# Changing a nanobody against a cytoplasmic protein

The target is known here only as a cytoplasmic protein.

Target sequence: MKIWYQHGSEHSANLVMIGHFENAADAMKAKEIIEALTEQVSEDQSKGTLTLGSPTDRYGDEMLDLLVRLNISIGPQEVEQFAYEFSVKVDGNDLVLTTEELDISAFLKVMYLNGARVEVYSAHDYPDTLHGRGR

Starting nanobody, numbered sequentially rather than by an antibody scheme: EVQLVESGGGLVQPGRSLTLSCAASGFAVHGPGDGWYRQAPGKQRELVAAIVVPQTLDADSVKGRFTISRDNAKNSIYLQMNSLRPEDTALYYCAAVPKAGVGMIEYWGQGTQVTVSS

Backbone model:
């Protein structure tokens, strides 16, 4: 049950996700995938083929092609996760992602499918980074 | 070694149907994304249908006419093409990525030619 999605958000989660990979190349590959998806979401928003918060059961053809090429099952509503503010960095064999959003399933899929063991923390238990929570 | 072998192409009249098959070896096609692409002479390769689990979707250029399916037991992907038009004439490729990753499609078959002509 995913009750986090029920209520548009006036609150932010403060999450730090750490993907532990066997090697730095795999960590960098996962980062590149996240960046490619982010770029495609930005393009789709600019063209009006993606509207945040609007229910959909289809992708634009460019996103569909990208998901096929990436071999990743990210749902039509999950792609919005790349439109919100987050930070992603590679440090050695680790990919560190920070977000204020609770919706992290797309990031988990990218990390897990590229061979990561993933840990998730509240920022209270992990140093806060550049995640934008306003002023 | 990873291989993809397309078959089922041929010469057909407009309005007819054709089924393409893609047999994979060296990996399993049970991954989250599979697709069919086509390339006409002088054009870029374009997606025509995809599986992004749990959905199967066709591209807008063929919307309502093409259906992709998969048979995991046979390690095969199919493209049912209905109401064929001369503009569907192209070399058809299946694509699958053996593992998730920075998913440049590394494995294409030689393709199977579909020619739609009176």
């Amino acid at each position: 049950m995913k009750i986090w999605y029920q209520h548009g958000s006036e609150h932010s989660a403060n999450l730090v996700m750490i993907g532990h990979f066997e090697n730095a190349a795999d960590a960098m590959k996962a980062k590149e995938i996240i960046e490619a998806l982010t770029e495609q979401v930005s393009e789709d928003q600019s063209k009006g083929t993606l509207t945040l918060g609007s229910p959909t059961d289809r992708y634009g053809d460019e996103m569909l092609d990208l998901l096929v090429r990436l071999n990743i099952s990210i749902g039509p509503q999950e792609v919005e996760q790349f439109a919100y503010e987050f930070s992603v960095k590679v440090d050695g064999n680790d990919l560190v992602l920070t977000t204020e959003e609770l919706d992290i399933s797309a990031f988990l899929k990218v990390m897990y499918l590229n061979g990561a063991r993933v840990e998730v923390y509240s920022a209270h238990d992990y140093p806060d980074t550049l995640h934008g929570r306003g002023r | 070694e990873v291989q993809l072998v397309e078959s089922g192409g041929g010469l057909v009249q407009p309005g007819r149907s054709l089924t393409l098959s893609c047999a994979a070896s060296g990996f399993a096609v049970h991954g989250p994304g599979d697709g069919w692409y086509r390339q006409a002479p002088g054009k870029q390769r374009e997606l025509v249908a995809a599986i992004v689990v749990p959905q199967t979707l066709d591209a807008d250029s063929v919307k309502g006419r093409f259906t992709i399916s998969r048979d995991n037991a046979k390690n095969s992907i199919y493209l049912q093409m209905n109401s064929l038009r001369p503009e569907d004439t192209a070399l058809y490729y299946c694509a699958a990525v053996p593992k998730a990753g920075v998913g440049m499609i590394e494995y294409w078959g030689q393709g199977t030619q579909v020619t739609v002509s009176s």

However plausible they look, the structures and binding effects below are all predictions, not measurements.

## V52K + V53W

In the binder's CDR2 loop, Val52 rests against the target's Tyr59, Leu64 and Leu67, while the backbone of Val53 hydrogen-bonds to target Ser73. Does V52K + V53W render the binder less effective at binding the target?

Result: Yes, it is predicted to be less effective, and the starting design remains the reference, the best design so far. The mutant has no reliable pose. A charged lysine may suit this hydrophobic patch poorly, but the bulky tryptophan could also be responsible.

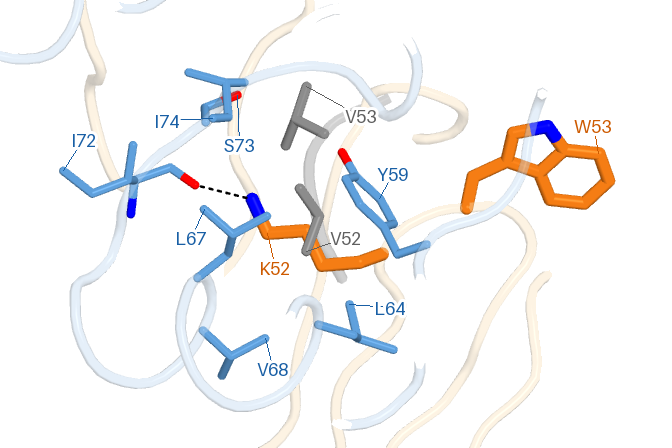
V52K + V53W near target Tyr59, Leu64, Leu67 and Ser73, with old side chains in gray, new ones in orange and target residues in blue. The close-ups each come from a single predicted structure, whose polar contacts are dashed; some don't hold up in repeat predictions, and the text doesn't count them.

## V52G + A100R

Here binder Val52 loses its side chain, and CDR3's Ala100, which grazes target Asn71 and Leu113, becomes arginine. How does V52G + A100R alter the way the binder recognises the target?

Result: Predicted recognition worsens, and the reference stays. No clear binding position emerges. Glycine may give up packing and loosen CDR2, or the long arginine may be hard to accommodate.

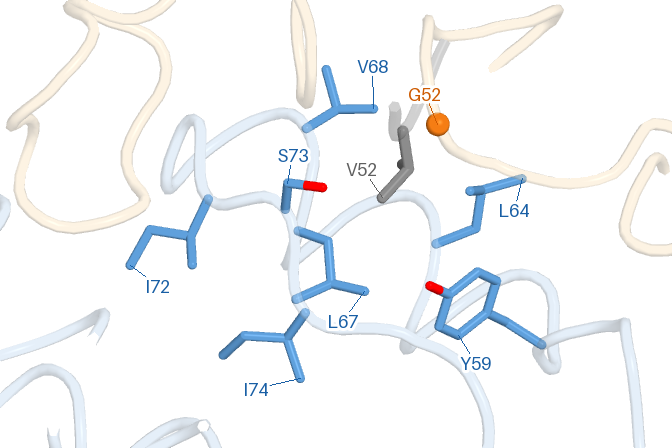
V52G laid onto the reference pose, near target Tyr59, Leu64 and Leu67.

## G33Q

Gly33, in the binder's CDR1, hydrogen-bonds through its backbone to target Asn71. Would you classify binding after G33Q as increased, decreased or unchanged?

Result: Decreased, according to the prediction, so the change is dropped. The mutant cannot be placed with confidence. Glutamine may be too long for a spot where the binder's backbone comes so close to the target.

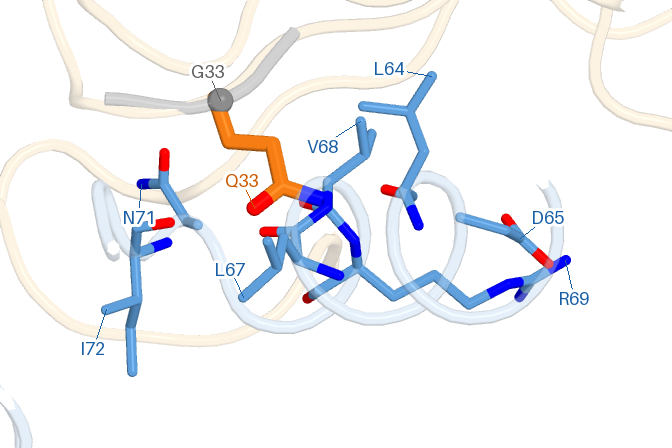
G33Q laid onto the reference pose, near target Val68, Asn71 and Ile72.

## G33L + V102T

Leucine now replaces binder Gly33 beside target Asn71, and threonine replaces CDR3's Val102, which leans on target Ile33. Does G33L + V102T make the binder less effective?

Result: Yes, computed binding is weaker, and the reference stands. The pose is uncertain. Leucine may crowd the target's loop, and the more polar threonine may be a poorer partner for isoleucine; the two effects cannot be separated.

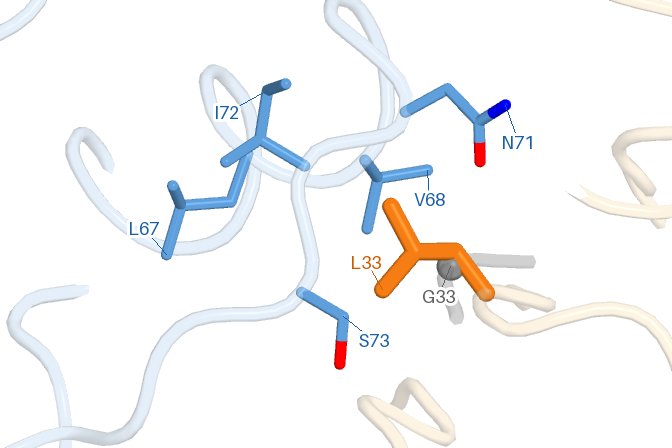
G33L beside target Val68, Asn71, Ile72 and Ser73.

## L57Y

Leu57, in the binder's CDR2, lies against target Tyr59 and Leu64. How does L57Y alter recognition of the target?

Result: Predicted recognition improves, and this mutant becomes the reference. Tyr57 keeps both partners, while binder Val52 loses contact with target Leu64 and gains it with Ser73. The broad aromatic ring probably covers this hydrophobic patch better than leucine does.

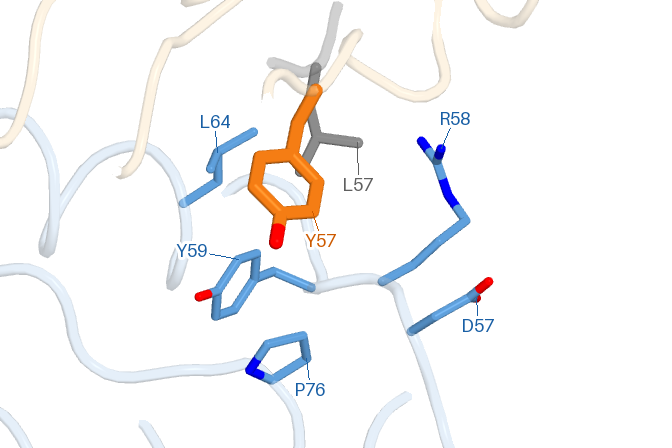
L57Y with target Tyr59, Leu64 and Pro76.

## G103L

The binder's Gly103, in CDR3, shares a backbone-to-backbone hydrogen bond with target Leu70. Is binding increased, decreased or unchanged by G103L?

Result: Essentially unchanged in the prediction, so the reference keeps its glycine. Leu103 nestles against target Ile33 and Leu70, but the hydrogen bond is gone. The gain and the loss may roughly cancel.

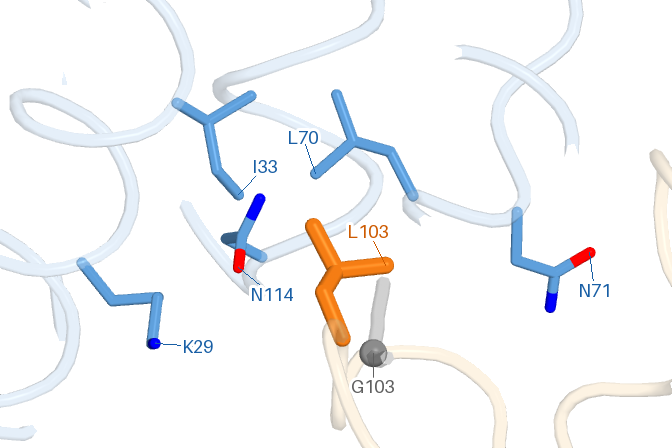
G103L with target Ile33, Leu70 and Asn71.

## P32L + A59H

Binder Pro32, in CDR1, sits against target Asn71 and Ile72, and Ala59, in CDR2, only brushes target Arg58 and Asp61. Does P32L + A59H leave the binder less able to bind?

Result: Yes, far less able by prediction, and neither change is kept. No dependable pose is found. Proline's rigid ring may hold CDR1 in a useful shape, although the larger histidine could contribute to the loss.

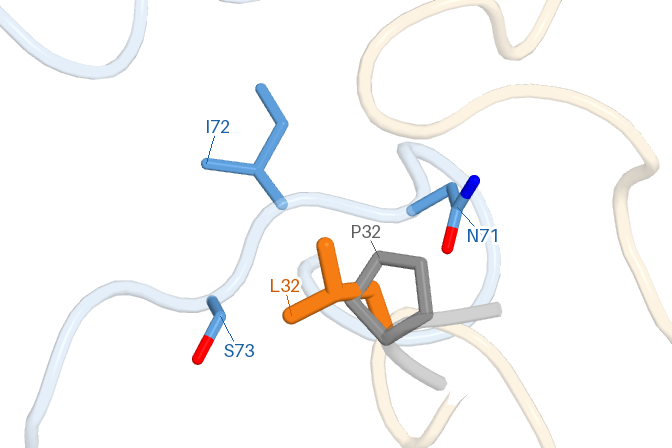
P32L beside target Asn71, Ile72 and Ser73.

## V52A + Y57R

In the reference's CDR2, Val52 touches target Ser73, and Tyr57 covers target Tyr59 and Leu64. What does V52A + Y57R do to recognition?

Result: Modelled recognition worsens greatly, and the reference holds. The mutant's placement is unresolved. Alanine offers less packing surface, and arginine would put a positive charge on a hydrophobic patch near target Arg58; either could be costly.

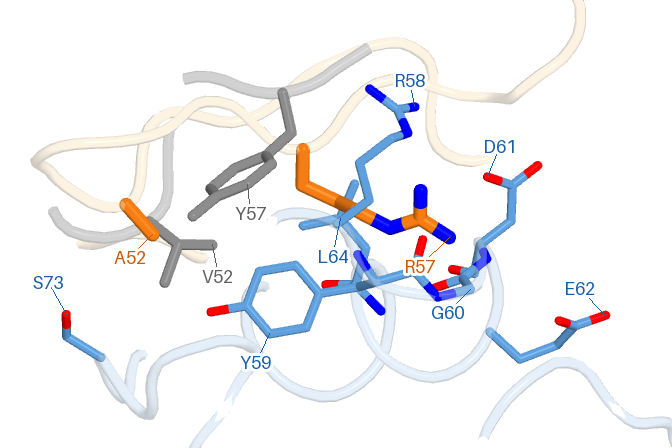
V52A + Y57R laid onto the reference pose, near target Arg58, Tyr59, Leu64 and Ser73.

## V102G + M104D

In the binder's CDR3, Val102 contacts target Ile33 and Asn114, while Met104 skims target Arg69 and Leu70. How would you classify binding after V102G + M104D: increased, decreased or unchanged?

Result: Increased, as computed, and both changes join L57Y in the reference. The new residues make little contact themselves. However, binder Gly101 and Gly103 gain backbone-to-backbone hydrogen bonds with target Leu70 and Arg69 respectively, and binder Val97 settles against Arg69.

Glycine may let the loop lie closer to the target, and aspartate may suit the nearby positive charge, though no salt bridge appears. Neither change can be credited alone.

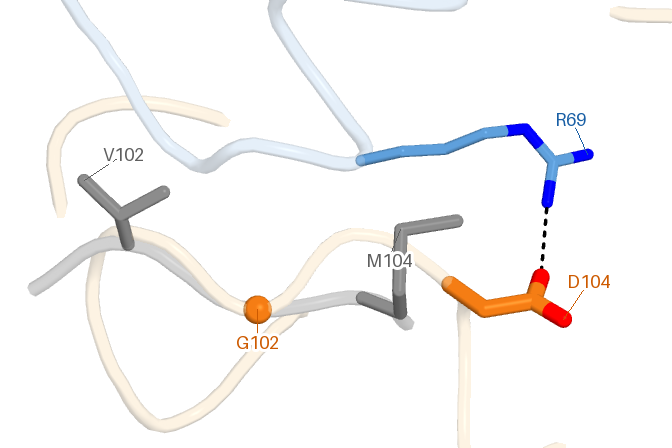
V102G + M104D near target Arg69, with the previous binder laid onto the new pose.

## G33H + A100Y

Binder Gly33 still bonds to target Asn71, and CDR3's Ala100 lightly touches target Lys29, Leu70, Asn71 and Leu113. Does G33H + A100Y render the binder less effective?

Result: Yes, it is expected to bind less well, so the pair is set aside. His33 keeps the backbone bond, contacts target Val68, Asn71, Ile72 and Ser73, and hydrogen-bonds to Ser73 and the Ile72 backbone. Tyr100 meets target Asn71 and Leu113, while binder Val97 loses its contact with target Arg69.

The richer contacts do not explain the decline. Fitting two rings here may strain the loops.

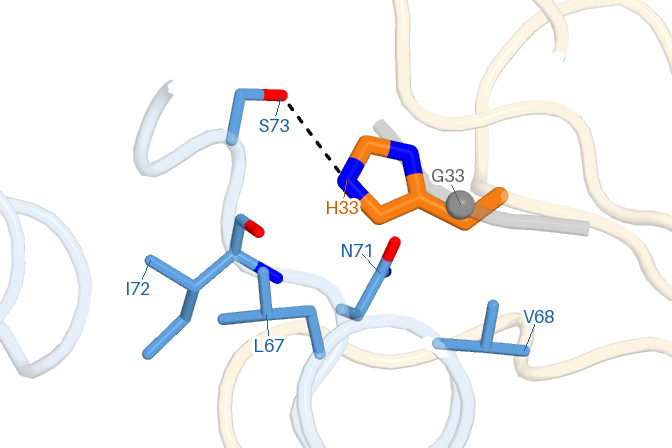
G33H with target Val68, Asn71, Ile72 and Ser73.

## I51L

Ile51, in the binder's CDR2, has only a marginal contact with target Val68. How does I51L, which moves a branch in the side chain, alter recognition?

Result: Predicted recognition worsens sharply, and isoleucine stays. There is no trustworthy pose, and so faint a contact cannot account for the loss. Isoleucine's shape may support CDR2 from within the nanobody.

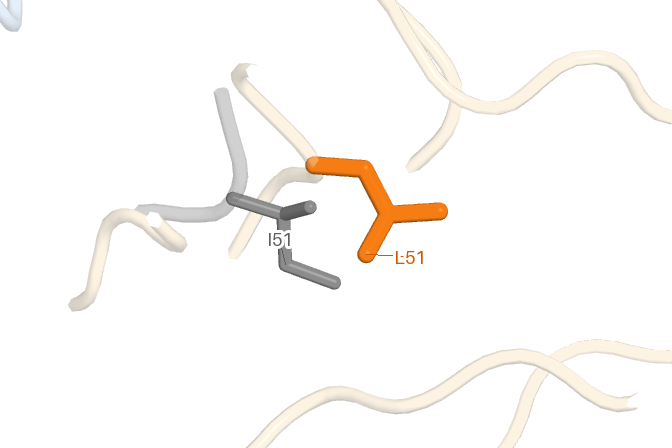
I51L, with no target residue close enough to be drawn.

## V97N + I105P

In the binder's CDR3, Val97 presses against target Arg69 and Asn71 and bonds to the latter through its backbone. Binder Ile105 also rests on Arg69. Does V97N + I105P leave binding increased, decreased or unchanged?

Result: Greatly decreased in the prediction, so the reference is retained. No convincing complex forms. Asparagine replaces a nonpolar contact with a polar group, and proline restricts the backbone, so either might disturb the loop.

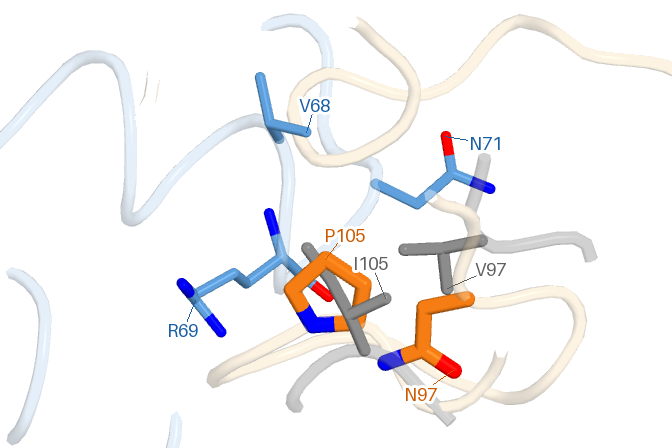
V97N + I105P laid onto the reference pose, near target Val68, Arg69 and Asn71.

## I105T

This time only binder Ile105 changes, from a hydrophobic residue lying on target Arg69 to a smaller, polar one. Does I105T make the binder less effective?

Result: No, it is predicted to be about equally effective, and the reference keeps Ile105. Thr105 has no lasting target contact. Elsewhere, binder Tyr37 gains contact with target Val68, and binder Gly101 gains hydrogen bonds to target Asn71 and Asn114. Binder Tyr57, Asp60 and Gly103 lose interactions with target Pro76, Arg58 and Arg69 respectively. These shifts may balance, which suggests that the isoleucine's contact is dispensable.

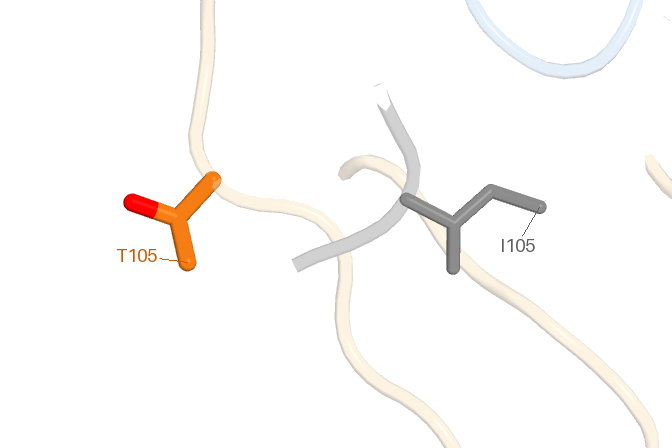
I105T, with the reference laid onto the new pose and no target residue near enough to show.

## V53Y + Y57W

In CDR2, the binder's Val53 backbone bonds to target Ser73, and Tyr57 lies on target Tyr59, Leu64 and Pro76. How does V53Y + Y57W alter the way the target is recognised?

Result: Computed recognition becomes far worse, and the reference stays. The binder adopts a different pose: the Tyr53 backbone bonds to target Tyr59, while Trp57 contacts target Leu64, Asp65 and Val68 and hydrogen-bonds to Asp65. The two larger side chains may not fit the earlier arrangement together.

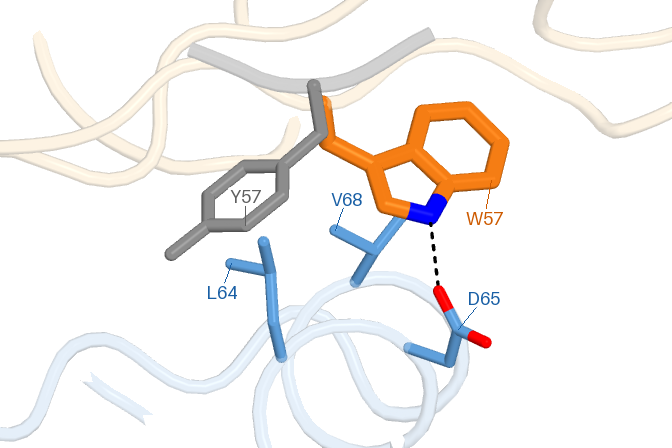
Y57W near target Leu64, Asp65 and Val68, with the reference laid onto the new pose.

## G33Y

An aromatic side chain goes onto binder Gly33, whose backbone bonds to target Asn71. Would you class binding after G33Y as increased, decreased or unchanged?

Result: Predicted binding is greatly decreased, and the change is discarded. The mutant has no well-defined pose. As with glutamine, leucine and histidine here, too much bulk for the available space is a plausible reason.

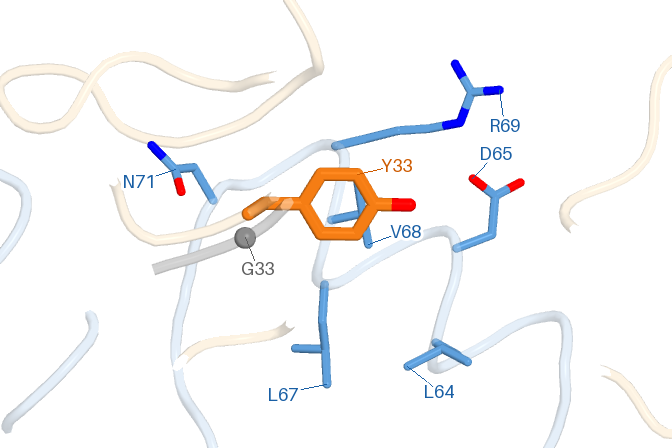
G33Y laid onto the reference pose, near target Leu67, Val68 and Asn71.

## P32Q + G101Y

Binder Pro32 fits against target Asn71, Ile72 and Ser73, and CDR3's Gly101 pairs its backbone with that of target Leu70. Does P32Q + G101Y render the binder less effective?

Result: Yes, it is modelled as far less effective, and the reference is kept. Its position on the target is unclear. Proline stiffens a backbone and glycine permits unusual turns, so both changes could reshape their loops.

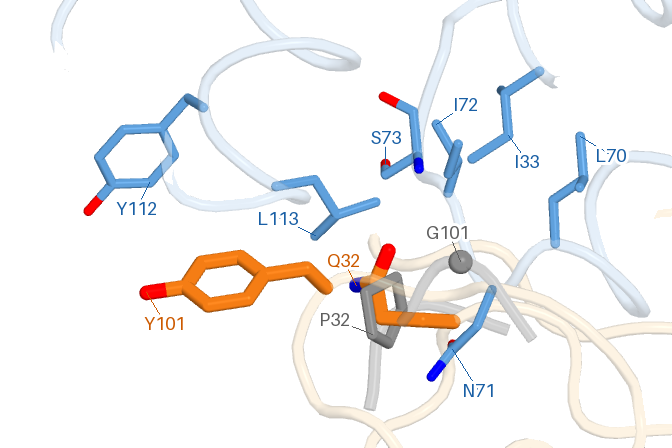
P32Q + G101Y laid onto the reference pose, near target Leu70, Asn71, Ser73 and Leu113.

## G33T + D58Q

Binder Gly33 offers its backbone bond to target Asn71, while CDR2's Asp58 makes a salt bridge and a backbone hydrogen bond with target Arg58. How does G33T + D58Q alter recognition?

Result: Predicted recognition improves, and this mutant becomes the reference. Thr33 keeps the backbone bond, adds hydrogen bonds to target Asn71 and the Val68 backbone, and fits against Val68, Asn71 and Ile72. Gln58 gives up target Arg58 and only grazes Asp61 and Leu64.

Binder Tyr37 gains contact with target Val68, and the binder's Lys99 backbone bonds to Asn71. Binder Val53 and Gly103 lose their backbone bonds to the target. Threonine may be compact enough to fit while supplying a useful hydroxyl, but neither change is tested alone.

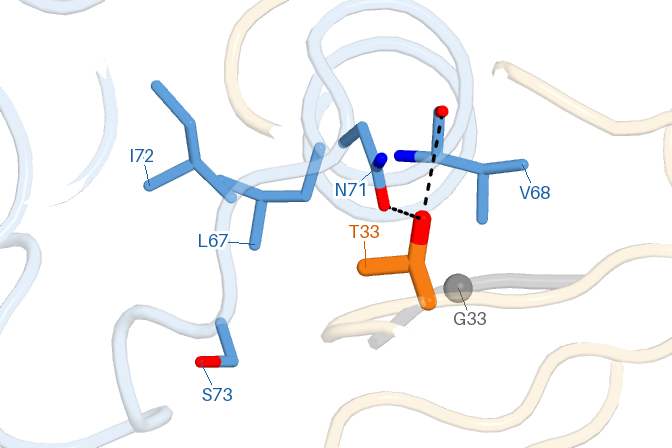
G33T with target Val68, Asn71 and Ile72.

## The final design and what the predictions favor

The best design carries G33T + L57Y + D58Q + V102G + M104D. It is predicted to bind far better than the starting nanobody, with a confidently modelled interface.

Final sequence: EVQLVESGGGLVQPGRSLTLSCAASGFAVHGPTDGWYRQAPGKQRELVAAIVVPQTYQADSVKGRFTISRDNAKNSIYLQMNSLRPEDTALYYCAAVPKAGGGDIEYWGQGTQVTVSS

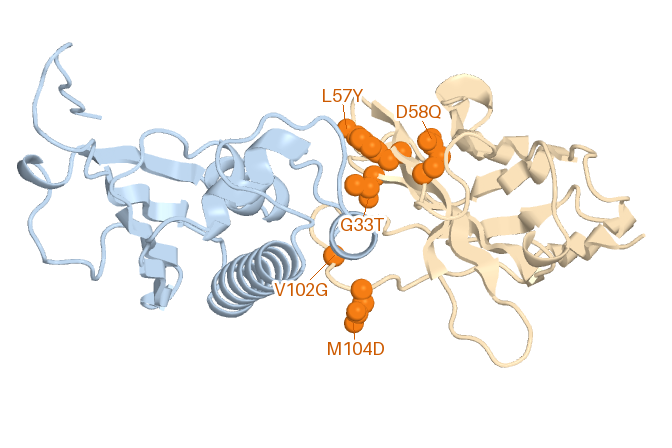
The final complex, with the target in pale blue, the binder in pale orange and the side chains that differ from the start as orange spheres.

The predictions favor a close fit around the target's Asn71, Ile72 and Ser73 loop. The binder provides it with rigid Pro32, small polar Thr33 (introduced alongside Gln58) and nonpolar Val97. At the target's Tyr59 and Leu64 patch, tyrosine is preferred to leucine at binder position 57. Target Arg69 and Leu70 are met largely through CDR3 backbone hydrogen bonds, from Asp104 and Gly101 in the final design, and the pairing of Gly102 with Asp104 appears to suit this.

Binder Tyr37, Leu47 and Ala50 cover the target's helix around Leu64 and Asp65, and binder Asp60 forms a salt bridge with target Arg58, but no alternatives are tested at these positions.

The predictions argue against long or bulky side chains at binder position 33, and against even the conservative I51L. They also suggest keeping binder Pro32, Val52, Val53, Val97, Ala100 and Gly101, and avoiding arginine or tryptophan at position 57, although that evidence comes from paired changes. Overall, they favor compact side chains that let the binder's backbone reach the target over bulk added for extra contacts.